# Shaping a nanobody against a Streptomyces PqqD family chaperone

The target is a PqqD family chaperone of lasso peptide biosynthesis from Streptomyces, or possibly one domain of it.

Target sequence: MSYSLAPHVAAAETDDGMVLLHETTGRYWMLNTTGAAVVRSLRQGKEVAEIVDELSARFSLDITRVTADVDALLKRLTEAGLVTR

Starting nanobody sequence: QLQLQESGPGLVKPSETLSLTCTVSGGSVISDGYSNGWIRQPPGKGLEWIGHIFSSGRTNYNPSLENRVTISVDTSKNQFSLKLSSVTAADTAVYYCARGRRVNPVFYEFEVRGQGTLVTVSS

The predicted pose of the binder on its target:
Amino acid sequence: MSYSLAPHVAAAETDDGMVLLHETTGRYWMLNTTGAAVVRSLRQGKEVAEIVDELSARFSLDITRVTADVDALLKRLTEAGLVTR
Amino acid sequence: QLQLQESGPGLVKPSETLSLTCTVSGGSVISDGYSNGWIRQPPGKGLEWIGHIFSSGRTNYNPSLENRVTISVDTSKNQFSLKLSSVTAADTAVYYCARGRRVNPVFYEFEVRGQGTLVTVSS
Repeated sequence: MSYSLAPHVAAAETDDGMVLLHETTGRYWMLNTTGAAVVRSLRQGKEVAEIVDELSARFSLDITRVTADVDALLKRLTEAGLVTR
Repeated sequence: QLQLQESGPGLVKPSETLSLTCTVSGGSVISDGYSNGWIRQPPGKGLEWIGHIFSSGRTNYNPSLENRVTISVDTSKNQFSLKLSSVTAADTAVYYCARGRRVNPVFYEFEVRGQGTLVTVSS
């Protein structure tokens, strides 16, 4: 599974995480630290499975729960036009 | 019907401070679940996010603007403002004030904006 930021989406790091701005619509997401890590990893070309493994290990979290949370986040970002498969 | 209107000088000299005001009508400049902000479009380029101010007074700024940005609110005039210090020709752009609405706990949608005002930095 592979995702990338959609065309015309700008990212800006913040103290609290990250802002993604769709440059043509003006819509944006404010992401927390975990969400920012997911997007940062996508921008590095990592696959979803690798992202889930890294987050589970980094935060000592249940991999089934992290998988569900990452999938839900990516679904929401795709619906907002911020990422593409 | 909420409306936003930018105002301020269209010409600013290099090294000076760009100062713009956005007047809010049809609603309050401070309202829970909303943020007010500024975006710009340099000639021939896409929109660039400058920053936002939340109803709490907390601000988020684009780090690429090197701490040159201040966004503030004047509730007595129902306005919010942008100051961008130490401008250069690279700051020439159409500036839009804008208002974002919280759609869910992690998502603001930036749907309402003014008509925009061109600011030229004269070299």

The target's site combines strands, including the stretch from G26 to L31, with a helical surface carrying T34, G35, D69, L73 and R76. D16 and N32 lie in adjoining loops. Numbering is sequential along each chain and follows no antibody scheme.

All structures and binding effects here come from computation, not measurement. Each round makes replacements in the running best, and they are carried forward only if the variant improves on it.

## Round 1: F107->I

F107->I in CDR3 gives a better predicted binder and becomes the running best. The starting nanobody cannot be placed reliably on the target, whereas the variant settles with I107 against target W29, L31 and R76. Isoleucine plausibly suits this largely hydrophobic patch, but without a starting pose we cannot tell what phenylalanine was doing.

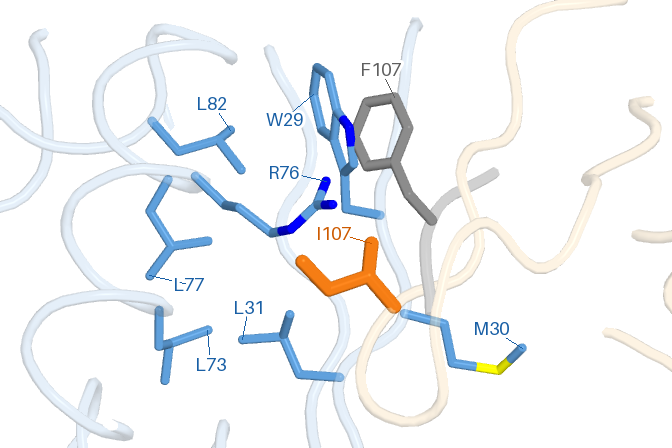
F107->I, with the old side chain in gray, the new one in orange, and target residues including W29, L31 and R76 in blue. The close-ups each come from a single predicted structure, whose polar contacts are dashed; the discussion ignores those that don't recur across predictions.

## Round 2: N60->Y and V106->L

Applied to the running best, N60->Y with V106->L is roughly binding-neutral in the model, so neither is kept. In CDR2, Y60 still touches target D16 but loses asparagine's hydrogen bond. In CDR3, L106 retains the backbone bond to target N32 and reaches beyond valine to target T34, G35, D69 and L73. A loss and a gain may be cancelling.

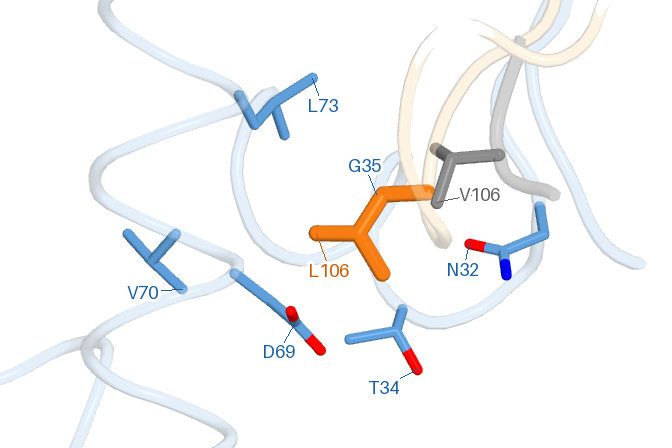
V106->L beside target N32, T34, G35, D69 and L73.

## Round 3: G37->F and N104->Y

Under G37->F and N104->Y, predicted affinity drops sharply. G37 in CDR1 only grazes target Y28, as N104 in CDR3 does target R76. With aromatic rings at both positions, no reliable binding mode emerges. Crowding is a reasonable guess, though either ring could be responsible.

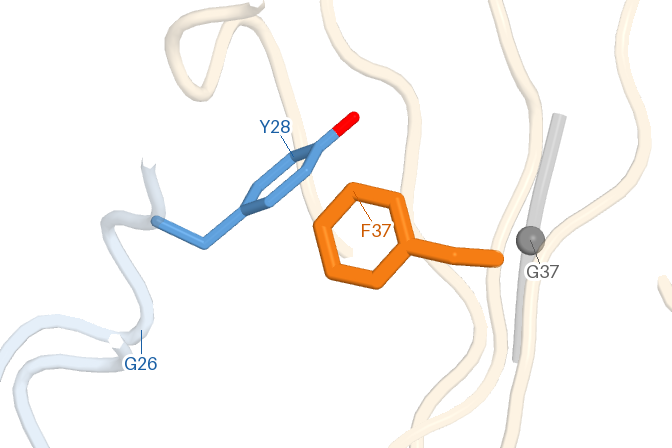
G37->F with target G26 and Y28.

## Round 4: H52->F

H52->F in CDR2 is predicted to be detrimental to binding. Phenylalanine keeps histidine's contact with target M30 and adds target Y28. However, framework I39 and W49 lose hold of that tyrosine, and binder N60 loses its hydrogen bond to target D16. The larger, nonpolar ring seems to unsettle its neighbours, outweighing new CDR3 contacts with target R27 and Y28.

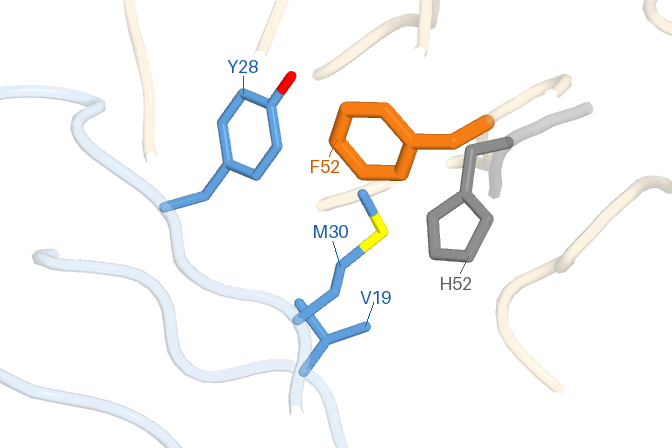
H52->F near target V19, Y28 and M30.

## Round 5: N60->Y

The computed effect of N60->Y alone is detrimental. Tyrosine here keeps a hydrogen bond to target D16 and reaches target M30, but contacts elsewhere shift: binder W49 leaves target A12, and binder Y108 leaves target M30. The ring may be awkward to accommodate. Since adding V106->L made this replacement neutral in round 2, the leucine probably helps.

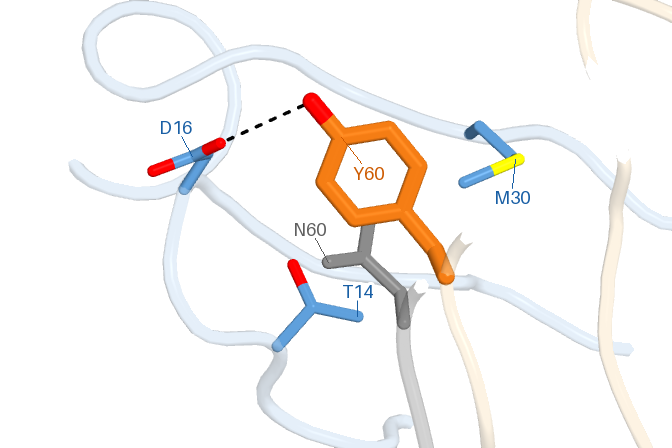
N60->Y beside target T14, D16 and M30.

## Round 6: H52->T and I107->N

H52->T with I107->N makes a far worse predicted binder. Beforehand, H52 rests on target M30 and I107 covers target W29, L31 and R76; afterwards, the nanobody has no dependable placement. A polar amide is probably a poor match for that greasy patch, although shortening residue 52 may contribute too.

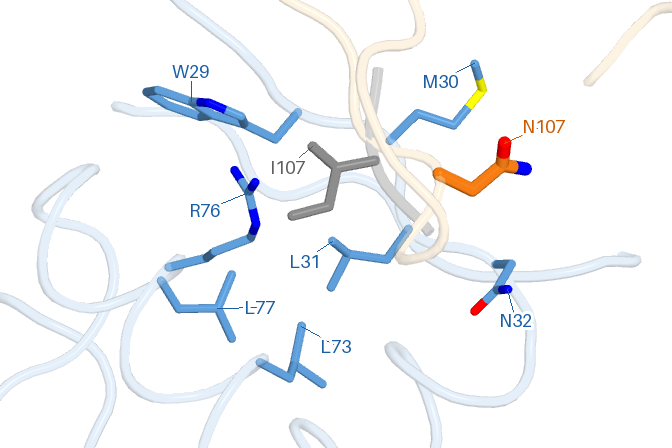
I107->N laid onto the earlier design's pose, with target W29, L31, L73 and R76.

## Round 7: N60->Y and E111->D

Applied to the running best, N60->Y with E111->D disfavors modelled binding. Y60 lies against target T14 and D16, still hydrogen bonding to the latter. In CDR3, E111 forms a salt bridge with target R27, whereas D111 makes no lasting contact, presumably because it is shorter. N60->Y is unfavorable alone, so the aspartate's share is unclear.

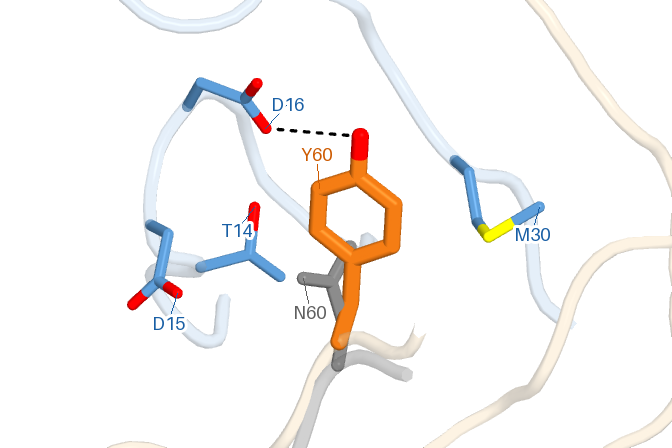
N60->Y among target T14, D15, D16 and M30.

## Round 8: N60->K

Under N60->K, computed affinity goes down. The hydrogen bond to target D16 becomes a salt bridge, which looks attractive on paper, and the contacts do not explain the decline. Binder R58 already pairs with that aspartate, so another long, flexible cation may add little to offset the cost of ordering it.

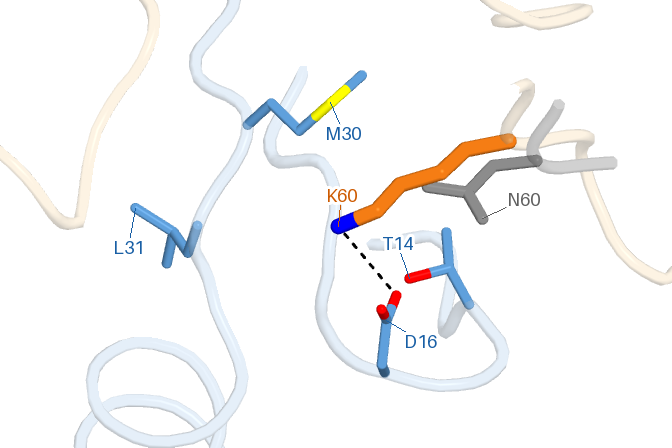
N60->K with target T14, D16, M30 and L31.

## Round 9: N104->S and F110->R

N104->S with F110->R is predicted to harm binding, and the complex is no longer well defined. N104 only brushes target R76, but F110 in CDR3 pairs its backbone with target Y28 and lays its ring against target Y28 and M30. Putting a charge there is the likelier problem, though the pair does not isolate it.

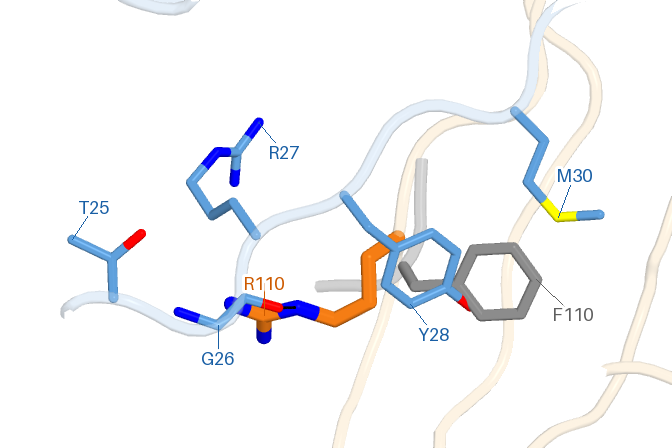
F110->R near target R27, Y28 and M30.

## Round 10: R58->L

The modelled effect of R58->L in CDR2 is unfavorable. Arginine forms a salt bridge with target D16, while leucine finds no steady partner. No other contact changes, which suggests that this charge pair is worth having.

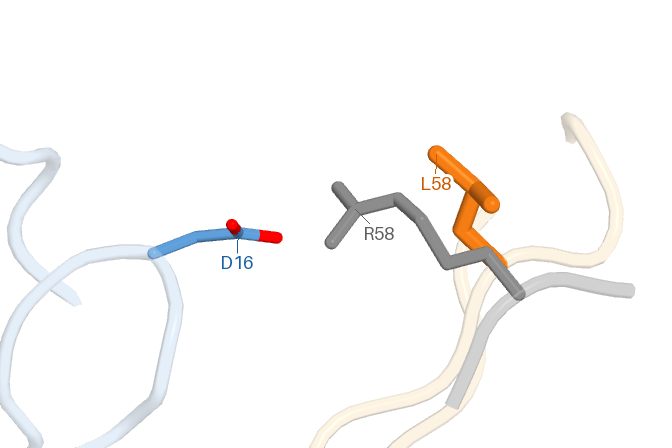
R58->L and target D16.

## Round 11: V106->L and E111->Q

V106->L with E111->Q yields a far better predicted binder, and both enter the running best. Where valine leans on target N32, leucine keeps the backbone bond and extends between the helices to target T34, G35, D69 and L73. Q111 exchanges the salt bridge to target R27 for a hydrogen bond. Rounds 2 and 5 suggest a benefit from filling this pocket, but glutamine may share the credit.

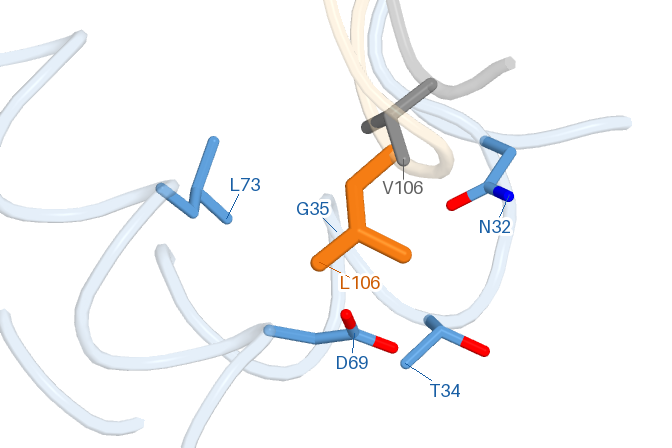
V106->L with target N32, T34, G35, D69 and L73.

## Round 12: N104->E and F110->L

Applied to the running best, N104->E with F110->L strongly disfavors predicted binding. E104 rests on target A72, which asparagine only skims, and L110 preserves both backbone and side-chain contact with target Y28. Elsewhere, framework I39 and W49 lose contact with target G26 and Y28 respectively, and binder E66 approaches the like-charged target D15. The nanobody may be sitting differently, through either replacement.

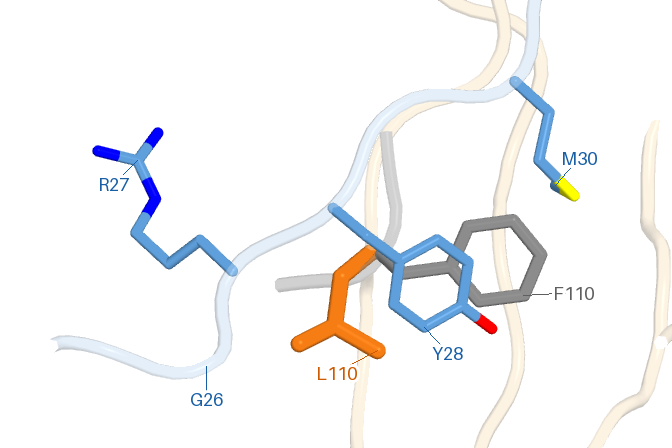
F110->L beside target G26, R27, Y28 and M30.

## Round 13: P105->R and I107->Y

Under P105->R and I107->Y, both in CDR3, expected affinity goes up, and the pair is carried forward. R105 keeps the backbone hydrogen bond to target N32 and adds a salt bridge to target D69, despite lying against the positive target R65. Y107 covers target W29, L31 and L73, as isoleucine does, and also reaches target R76. Binder W49 and H52 gain hydrogen bonds to target Y28. The charge pair, the broader ring or both could account for the gain.

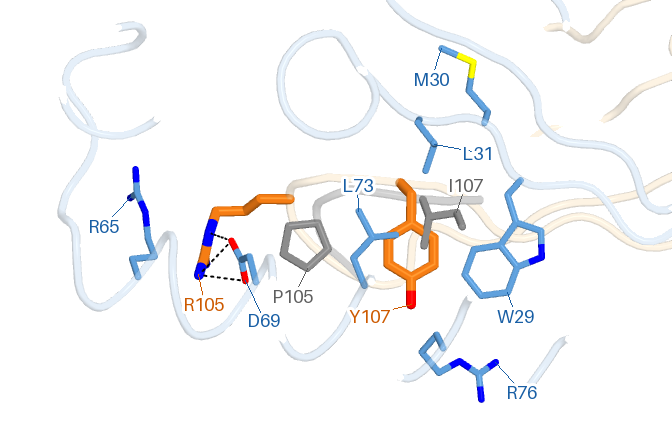
P105->R and I107->Y with target W29, L31, R65, D69, L73 and R76.

## Round 14: R105->K and L106->I

R105->K with L106->I is predicted to be about neutral for binding, so the running best stands. Both backbone bonds to target N32 survive, but K105 lacks the salt bridge to target D69, and I106 withdraws from the helical pocket toward target N32. The contacts do not explain why this costs so little, a reason not to call either original side chain essential.

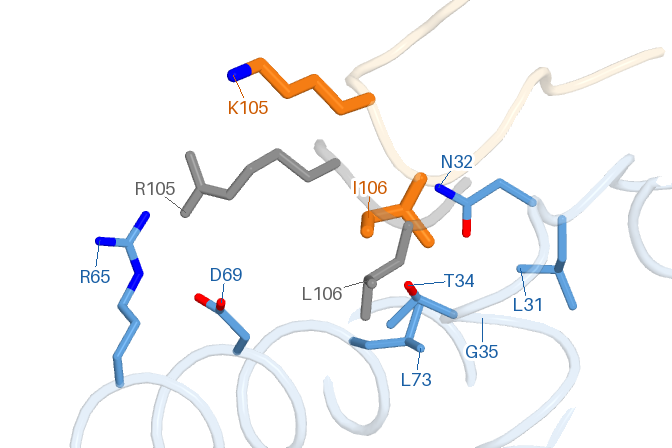
R105->K and L106->I near target N32, T34, R65, D69 and L73.

## Round 15: Y108->L and F110->I

The computed effect of Y108->L with F110->I is strongly detrimental. These CDR3 residues keep their backbone pairing with target M30 and Y28, and L108 picks up the side-chain contact with target M30 that I110 gives up. However, binder I39 and V112 leave target G26, and binder W49 loses its hydrogen bond to target Y28. One or both rings may brace the surrounding interface.

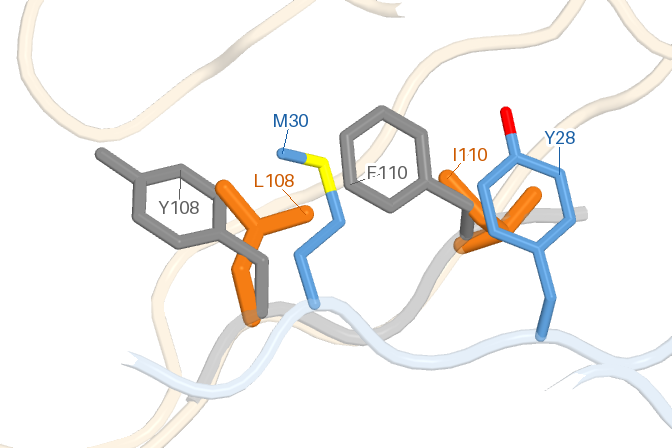
Y108->L and F110->I with target Y28 and M30.

## Round 16: H52->A and L106->T

H52->A with L106->T produces a far worse binder in the model. Alanine still touches target M30 but cannot make histidine's hydrogen bond to target Y28. Threonine keeps only the backbone bond to target N32, vacating the helical pocket. Binder W49 and N60 lose hydrogen bonds too. Leaving the pocket is tolerated in round 14, so threonine's polarity or the missing histidine may matter more.

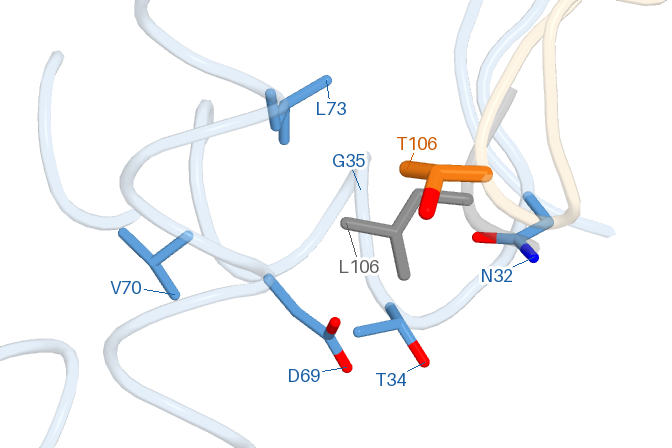
L106->T among target N32, T34, G35, D69 and L73.

## Round 17: N60->Y and N104->S

Applied to the running best, N60->Y with N104->S is expected to disfavor binding. Tyrosine lies against target D16 and M30, giving up asparagine's hydrogen bond to the former and its contact with target T14. S104 loses a faint touch on target D69 and A72. The result agrees with the earlier cost of tyrosine at 60, without clearing serine.

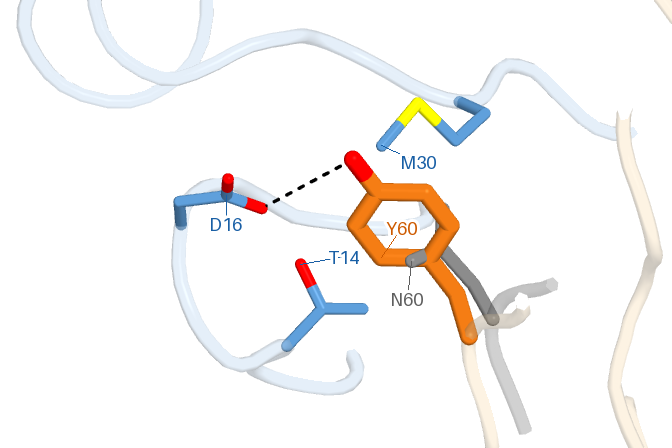
N60->Y near target T14, D16 and M30.

## Round 18: L106->F and F110->V

Under L106->F and F110->V, modelled affinity falls steeply. F106 reaches target T34, D69 and L73 but misses target G35, perhaps because a flat ring fits less deeply. V110 stays paired with target Y28 but loses target M30. As in round 15, binder W49 loses its hydrogen bond and binder V112 leaves target G26, which points tentatively to the missing ring at 110.

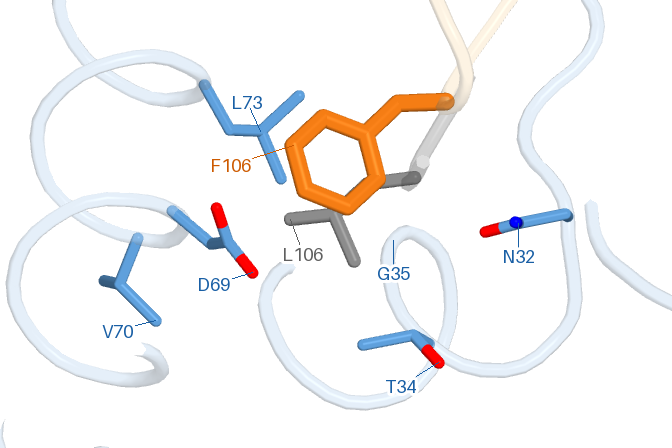
L106->F beside target T34, G35, D69, V70 and L73.

## Round 19: Y107->F and Q111->G

Y107->F with Q111->G is predicted to benefit binding, and both are kept. F107 retains tyrosine's contacts with target W29, L31, L73 and R76 and adds target A72. Q111 by now only skims target G26 and R27, so glycine sacrifices little, and binder N104 and R113 gain hydrogen bonds to the target backbone. Either replacement could be responsible. Phenylalanine is also the residue replaced in round 1, so its value at 107 seems to depend on its neighbours.

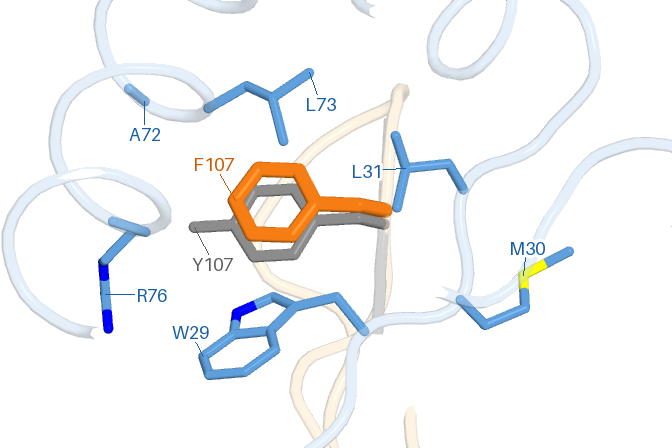
Y107->F with target W29, L31, A72, L73 and R76.

## The resulting design

The round 19 variant is the overall best, with a confidently modelled interface and far better predicted binding than the start. Its net replacements are P105->R, V106->L and E111->G.

Final sequence: QLQLQESGPGLVKPSETLSLTCTVSGGSVISDGYSNGWIRQPPGKGLEWIGHIFSSGRTNYNPSLENRVTISVDTSKNQFSLKLSSVTAADTAVYYCARGRRVNRLFYEFGVRGQGTLVTVSS

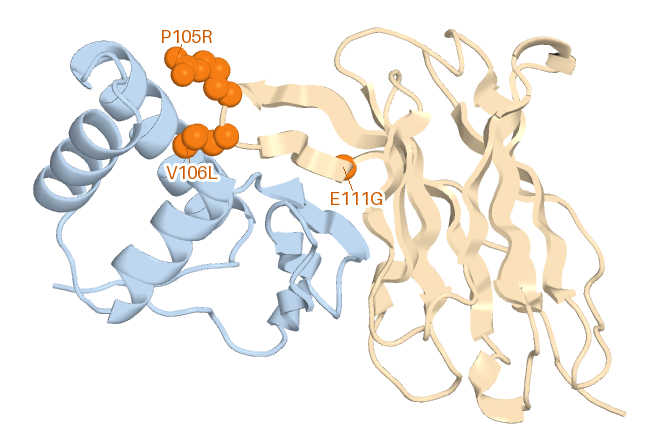
The whole final complex, with the target in pale blue, the binder in pale orange and side chains that differ from the start as orange spheres.

## What this target wants from a binder

The predictions favor a CDR3 that runs alongside the target's strand, with binder 106, 108 and 110 pairing backbone to backbone with target N32, M30 and Y28. Leucine at 106 suits the pocket between the helices, although isoleucine is tolerated alongside K105. Position 107 wants a sizeable hydrophobic side chain over target W29, L31 and L73, the choice depending on context. Aromatic rings look safest at 108 and 110: every variant lacking F110 fares worse, though each carries another replacement. Position 105 accepts a basic residue, and 111 needs no charge.

On the CDR2 side, the models prefer histidine at 52 beside target Y28 and M30, with arginine at 58 and a compact asparagine at 60 holding target D16. Framework I39, L47 and W49 complete the interface with hydrophobic contacts around target G26 and Y28.

The predictions argue against tyrosine or lysine at 60, phenylalanine at 52 and leucine at 58. Less certainly, they disfavor small polar residues at 106 or 107 and bulky rings at 37 and 104 together. A replacement that adds a local contact can still lower predicted affinity, particularly when its neighbours lose theirs.